The target is a polymerase beta nucleotidyltransferase domain-containing protein from Nitrospirota, and the sequence shown may be just one domain of it. The site of interest spans helices, strands and loops, mixing hydrophobic side chains with charged ones.

Target sequence: MGDKNLLYFYYSFVNNLDVQINTLTPGEEILINKFVHEITEKIDVESVYLFGSRARGEGDIESDIDIAVIVKDRKRIKYFTKQVTDISIKIEEELDVIGELMLSPIIINDSLLKTDIGIGRRIREEGILLWSKRSKKRK

The binder is a 65-residue minibinder, starting from this sequence: NEEEVRKLKREISDIVGDFIEFVEDNVEDKEIREKLIDMLFEQQASFFRLLNALQIKEKRASKSQ

All structures and binding outcomes here come from computation, and none has been measured.

## Variant 1

Would you expect histidine in place of Glu34 and tyrosine in place of Lys59 to help this binder engage the target?

Prediction: No, engagement seems unaffected. Both mutations lie in the binder's second helix. The binder has no reliable placement on the target before or after, so the starting design remains the running best.

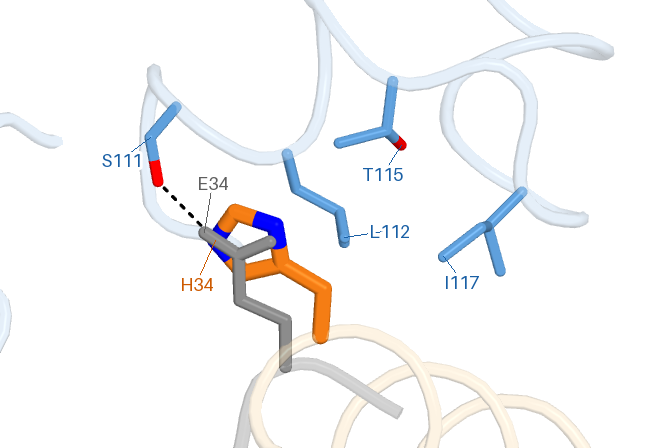
Histidine in place of Glu34 with target Ser111, Leu112, Thr115 and Ile117; close-ups show the old side chain gray, the new one orange and target residues blue. Dashes in these pictures mark polar contacts in a single prediction; the description keeps to bonds found in a majority of the models.

## Variant 2

Statement: histidine in place of Glu34 and glutamate in place of Asn52 would impair recognition of the target. True?

Prediction: Not true; recognition stays steady. These second-helix mutations again leave the binding arrangement uncertain, with no dependable contacts to interpret.

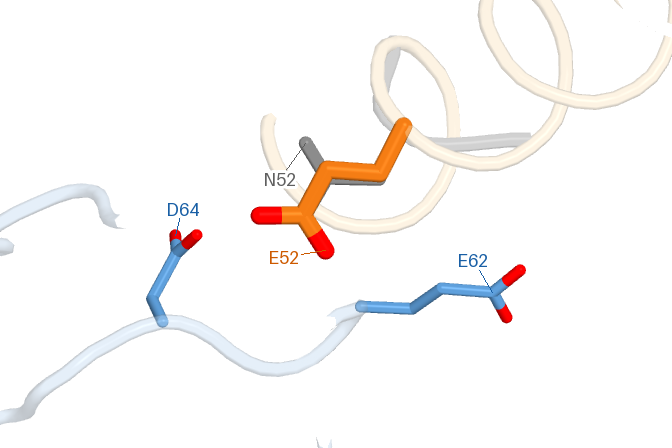
Glutamate in place of Asn52, the old binder overlaid on the new pose, with target Glu62 and Asp64.

## Variant 3

Is the variant with tyrosine in place of Glu24 and phenylalanine in place of Asn52 an improvement over the running best for binding the target?

Prediction: Yes, a large improvement. The binder now settles into a defined position. Tyr24, in its first helix, rests against target Arg74, while Phe52 meets two target loops, at Glu62, Ser63 and Asp64 and at Glu100, Leu101 and Met102. A broad ring bridging both loops could anchor the binder, though this pair cannot apportion credit. Both mutations are carried forward.

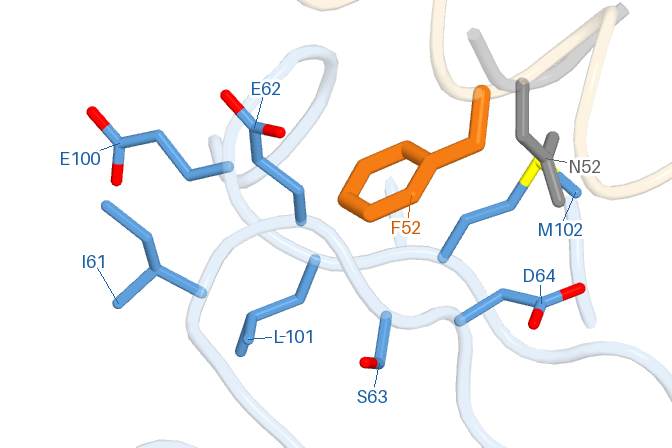
Phenylalanine in place of Asn52, with the target stretches Ile61 to Asp64 and Glu100 to Met102.

## Variant 4

Is the effect of alanine in place of Phe52 on affinity positive, negative, or null?

Prediction: Negative. Alanine keeps target Ser63, Asp64 and Met102 but loses Glu62, Glu100 and Leu101, and several contacts shift elsewhere. This lone mutation shows that Phe52 contributes, probably by covering surface that a methyl group cannot reach.

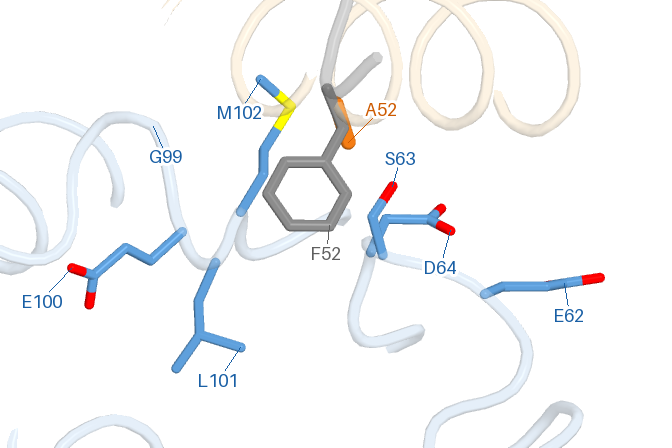
Alanine in place of Phe52, with target Glu62 to Asp64 and Gly99 to Met102.

## Variant 5

Might the variant with leucine in place of Tyr24 and lysine in place of Arg49 be expected to bind the target more poorly?

Prediction: No; binding should be similar. Leu24 still lies against target Arg74 and adds a hydrogen bond through its backbone. Lys49, in the second helix, grazes target Asp64 just as arginine does. Position 24 apparently needs no aromatic ring, but the running best is unchanged.

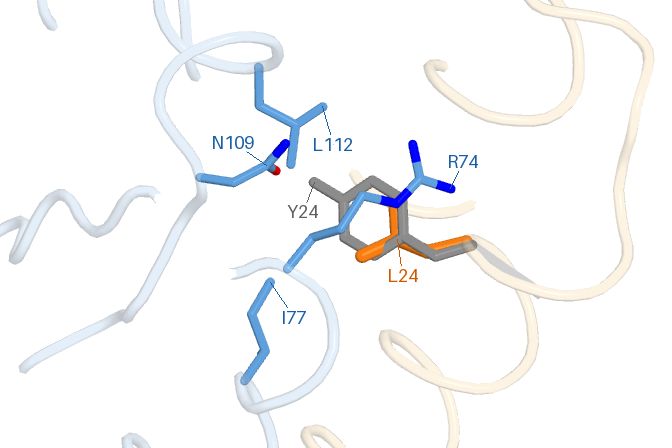
Leucine in place of Tyr24, with target Arg74, Ile77, Asn109 and Leu112.

## Variant 6

Would you expect leucine in place of Phe41 to help this binder engage the target?

Prediction: Yes, it should help. Both side chains reach from the second helix to target Ile106, Ile108 and Ile119, and binder Glu2 gains a distant contact with Ile98. The contacts do not really explain the gain, although the smaller leucine may fit more comfortably among the isoleucines. Leu41 joins the running best.

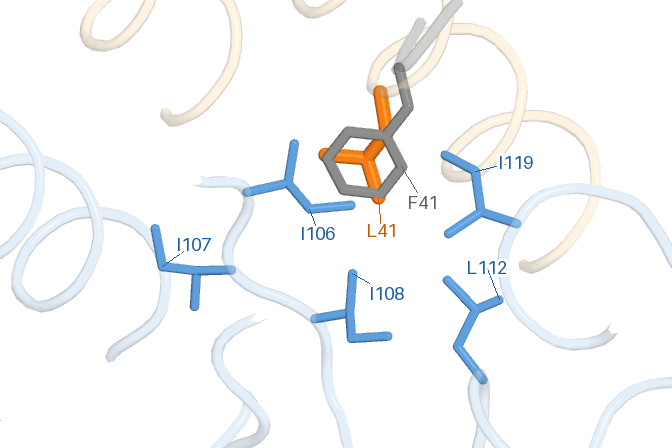
Leucine in place of Phe41, with target Ile106, Ile107, Ile108, Leu112 and Ile119.

## Variant 7

Statement: histidine in place of Arg6 and leucine in place of Ser13 would impair recognition of the target. True?

Prediction: True, recognition would be severely impaired. Both positions are in the first helix, facing a target helix. His6 still touches Ile89 and Glu93 but lacks arginine's salt bridge to Glu93. Leu13 presses on Thr81 and Thr85, without serine's hydrogen bond to Thr85. Binder Lys9 also loses Ser88, Ile89 and Glu92, which a new salt bridge from binder Asp14 to Lys82 does not offset. Lost charge, added bulk or both could be responsible.

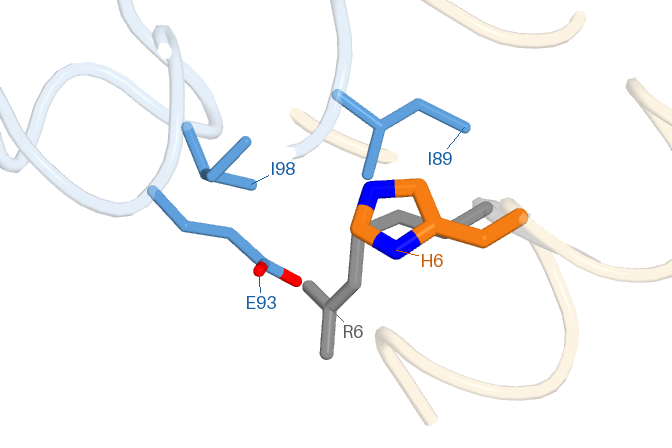
Histidine in place of Arg6, with target Ile89, Glu93 and Ile98.

## Variant 8

Is the variant with arginine in place of Lys35 an improvement over the running best for binding the target?

Prediction: No, it's on par. Either residue, in the second helix, only brushes target Ile117. Exchanging one long, positive side chain for another at the fringe plausibly matters little.

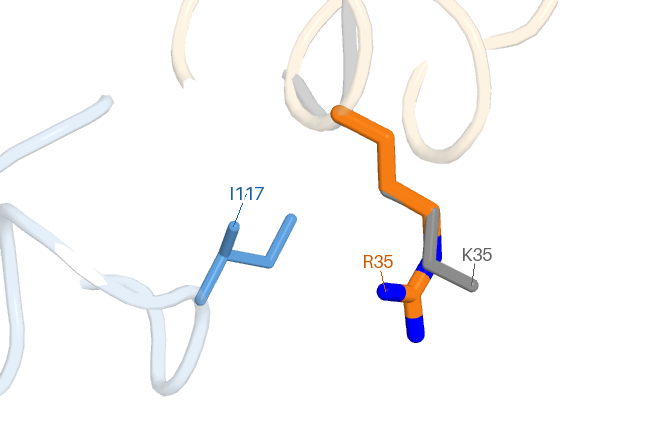
Arginine in place of Lys35, with target Ile117.

## Variant 9

Is the effect of glutamate in place of Lys35 and leucine in place of Phe52 on affinity positive, negative, or null?

Prediction: Negative. Glu35 makes fuller contact with target Ile117, but Leu52 retains only Asp64 and Met102 of the ring's partners. Met102 also trades contact with binder Phe48 for Leu51. The alanine result makes loss of the ring the likelier cause, though the charge reversal may contribute.

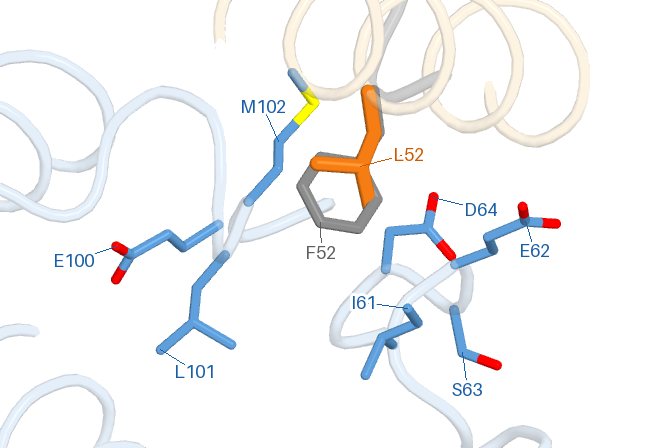
Leucine in place of Phe52, with target Ile61 to Asp64 and Glu100 to Met102.

## Variant 10

Might the variant with glutamine in place of Glu42 and leucine in place of Ala45 be expected to bind the target more poorly?

Prediction: No; it should bind better. In the second helix, Gln42 stays against target Ile119 and replaces a salt bridge to Arg122 with a hydrogen bond. Ala45 has no lasting contact, whereas Leu45 reaches target Phe51 and Ile106. Binder Glu21 gains hydrogen bonds to the backbone of Ile77 and Lys78, while binder Gln44 loses one to Pro105. Filling a hydrophobic gap is an attractive explanation, but neither mutation is tested alone. Both are carried forward.

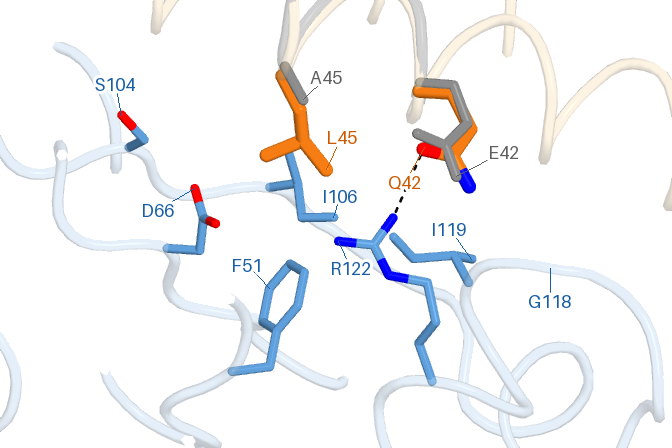
Leucine in place of Ala45 and glutamine in place of Glu42, with target Phe51, Ile106, Ile119 and Arg122.

## Variant 11

Would you expect alanine in place of Gly17 and phenylalanine in place of Glu34 to help this binder engage the target?

Prediction: No, engagement seems unaffected. Ala17, in the first helix, sits against target Ile77, Lys78 and Thr81, which glycine only skims. Phe34 adds Ser111 and Ile117 to glutamate's partners, Leu112 and Thr115. Binder Ser13 loses its hydrogen bond to Thr85. The extra contact brings no net gain, and neither mutation is kept.

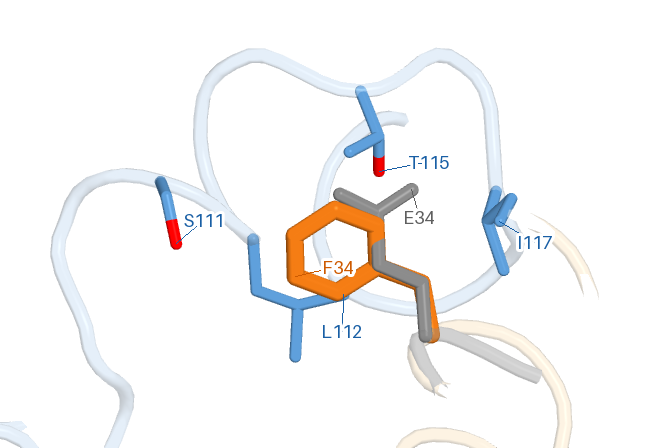
Phenylalanine in place of Glu34, with target Ser111, Leu112, Thr115 and Ile117.

## Variant 12

Statement: aspartate in place of Ser13 and phenylalanine in place of Glu34 would impair recognition of the target. True?

Prediction: Not true; recognition stays steady. Asp13 preserves serine's hydrogen bond and contact with target Thr85, and Phe34 again spreads to Ser111 and Ile117. Binder Lys9 loses its bonds to Ser88 and Glu92 at no evident net cost. Position 13 seems to accept another short, polar side chain.

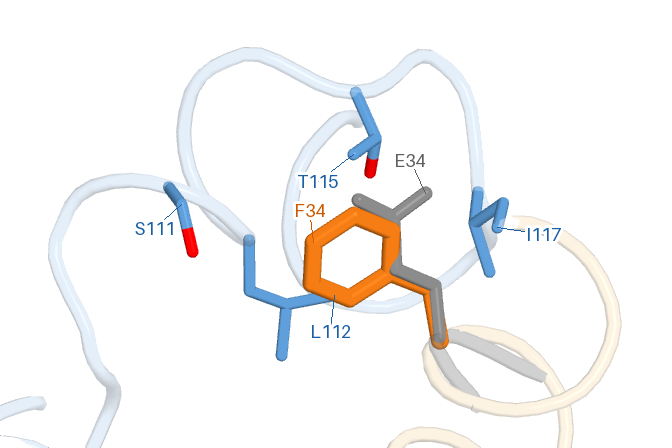
Phenylalanine in place of Glu34, beside target Ser111, Leu112, Thr115 and Ile117.

## Variant 13

Is the variant with valine in place of Phe48 and glycine in place of Gln55 an improvement over the running best for binding the target?

Prediction: No, it's a step backward. In the second helix, Val48 keeps target Met102 and Ser104 but loses Pro105. Gly55 retains only Gly99 of glutamine's faint contacts with Ile98, Gly99 and Met102. Binder Glu21 also lets go of Ile77 and of the Lys78 backbone. Reduced coverage of the target strand could be the cause, as could the low helix propensity of both new residues.

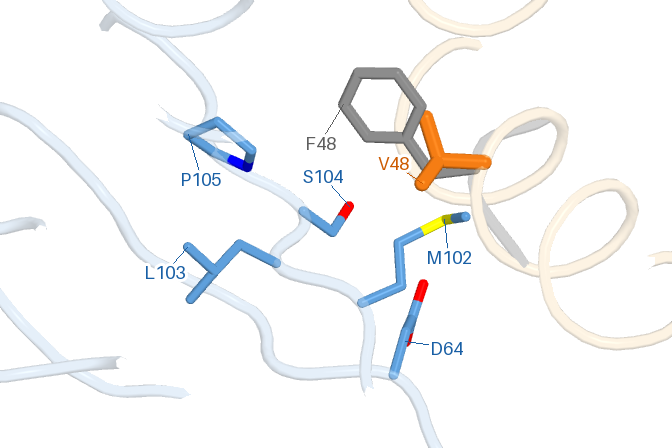
Valine in place of Phe48, with target Asp64 and Met102 to Pro105.

## Variant 14

Is the effect of glutamate in place of Phe52 and leucine in place of Ile56 on affinity positive, negative, or null?

Prediction: Negative. Leu56, one helical turn beyond position 52, touches target Glu62 just as isoleucine does. Glu52 forms a hydrogen bond to the Asp64 backbone, but loses Glu62, Glu100 and Leu101 and puts a negative charge beside Asp64. Losing the ring probably matters most, perhaps compounded by repulsion.

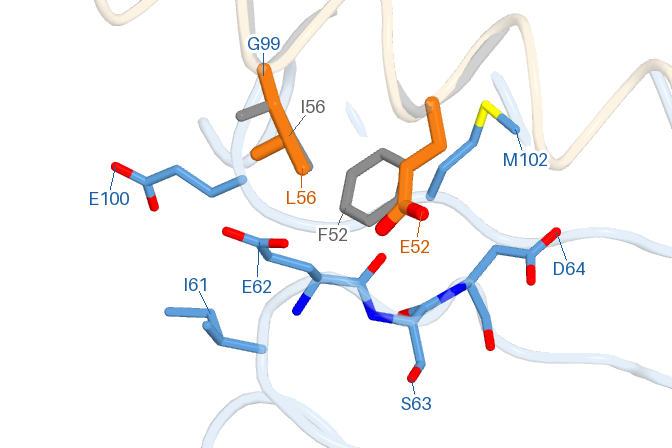
Glutamate in place of Phe52 and leucine in place of Ile56, with target Ile61 to Asp64, Gly99, Glu100 and Met102.

## Variant 15

Might the variant with glycine in place of Lys9 and leucine in place of Arg49 be expected to bind the target more poorly?

Prediction: Yes, poorer binding is expected. Lys9 forms a salt bridge with target Glu92, hydrogen-bonds to Ser88 and the Leu103 backbone, and lies against Ile89 and Met102. Glycine does none of this, and binder Arg6 loses Ile89 too. Leu49, like arginine, makes only glancing contact. Removing lysine is the likelier cause, though position 49 also loses a positive charge near acidic Asp64.

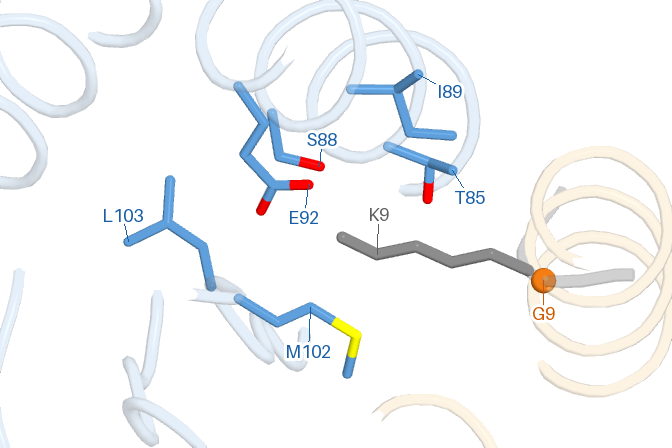
Glycine in place of Lys9, with target Thr85, Ser88, Ile89, Glu92, Met102 and Leu103.

## Variant 16

Would you expect phenylalanine in place of Glu34, on its own, to help this binder engage the target?

Prediction: No, engagement seems unaffected. The ring again adds target Ser111 and Ile117 to Leu112 and Thr115, and binder Tyr24 picks up Asn109. This patch apparently offers little reward for extra hydrophobic bulk.

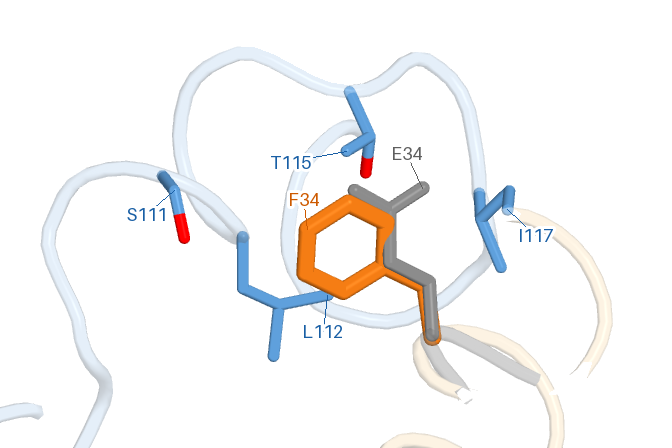
Phenylalanine in place of Glu34, shown with target Ser111, Leu112, Thr115 and Ile117.

## Variant 17

Statement: glutamate in place of Ser13 and alanine in place of Arg49 would impair recognition of the target. True?

Prediction: True, recognition would be greatly impaired. Glu13 reaches target Thr81 as well as Thr85 but loses the hydrogen bond, and binder Lys9 loses its bond to Ser88. Ala49 still grazes Asp64. Both bonds disappear harmlessly in other variants, so size is a better suspect: serine and aspartate fit at position 13, while the larger leucine and glutamate accompany steep declines. Neither of those is tested alone, however, and losing Arg49 may contribute.

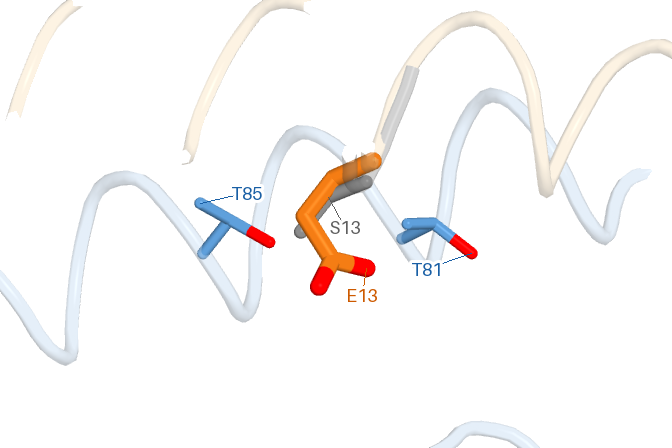
Glutamate in place of Ser13, with target Thr81 and Thr85.

## Variant 18

Is the variant with histidine in place of Phe48 an improvement over the running best for binding the target?

Prediction: No, it's on par. His48 keeps target Met102, Ser104 and Pro105 and adds a hydrogen bond to Ser104. Binder Arg49 and Lys59 gain contacts with Asp64 and Glu100, respectively. A flat ring, even a polar one, seems sufficient here. Phe48 stays.

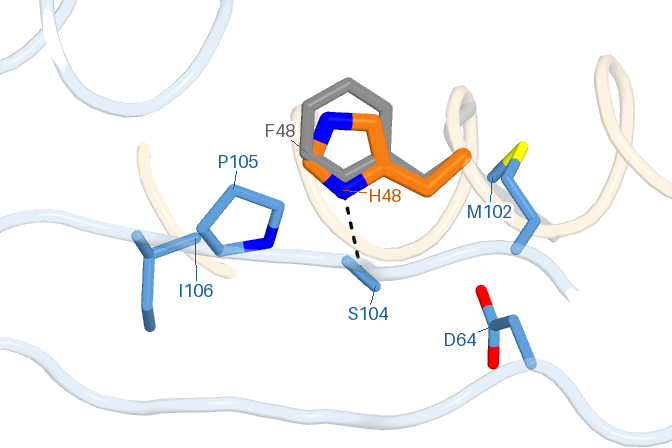
Histidine in place of Phe48, with target Asp64, Met102, Ser104, Pro105 and Ile106.

## The best design

The best design overall is variant 10, carrying Tyr24, Leu41, Gln42, Leu45 and Phe52. It has a confidently modelled interface and is predicted to bind far better than the start.

Final sequence: NEEEVRKLKREISDIVGDFIEFVYDNVEDKEIREKLIDMLLQQQLSFFRLLFALQIKEKRASKSQ

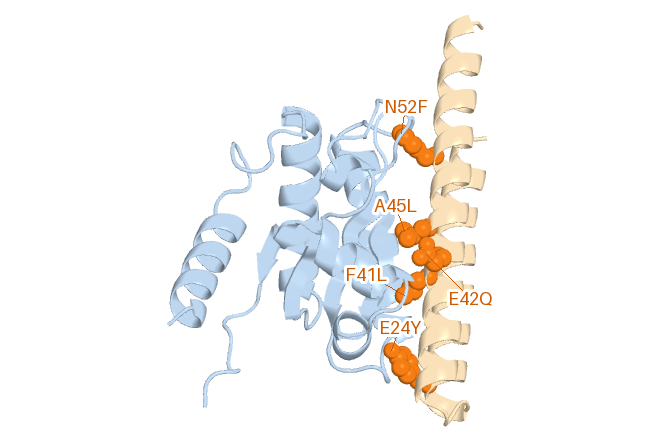
The whole final complex, with the target pale blue, the binder pale orange and side chains that differ from the start as orange spheres.

## What the target wants

The predictions favor a binder whose second helix supplies hydrophobic side chains. Phenylalanine at position 52 spans the target loops around Asp64 and Met102, and every replacement tried accompanies weaker predicted binding. Leucine is preferred to phenylalanine at 41, against target Ile106 and Ile119. Leu45, reaching target Phe51, is favored together with Gln42, which bonds to Arg122. Position 48 accepts either phenylalanine or histidine over target Pro105.

On the first helix, the predictions favor keeping Arg6 and Lys9 opposite target Glu93 and Glu92, and a short, polar residue at 13 facing Thr85, although this evidence comes from paired mutations. Tyrosine or leucine serves at 24, beside target Arg74.

The changes to avoid, by these predictions, are removing the rings at 48 and 52, stripping the positive side chains from 6 and 9, and placing leucine or glutamate at 13. Keeping a positive charge at 49 is prudent, while added bulk at 17 or 34 brings no predicted gain.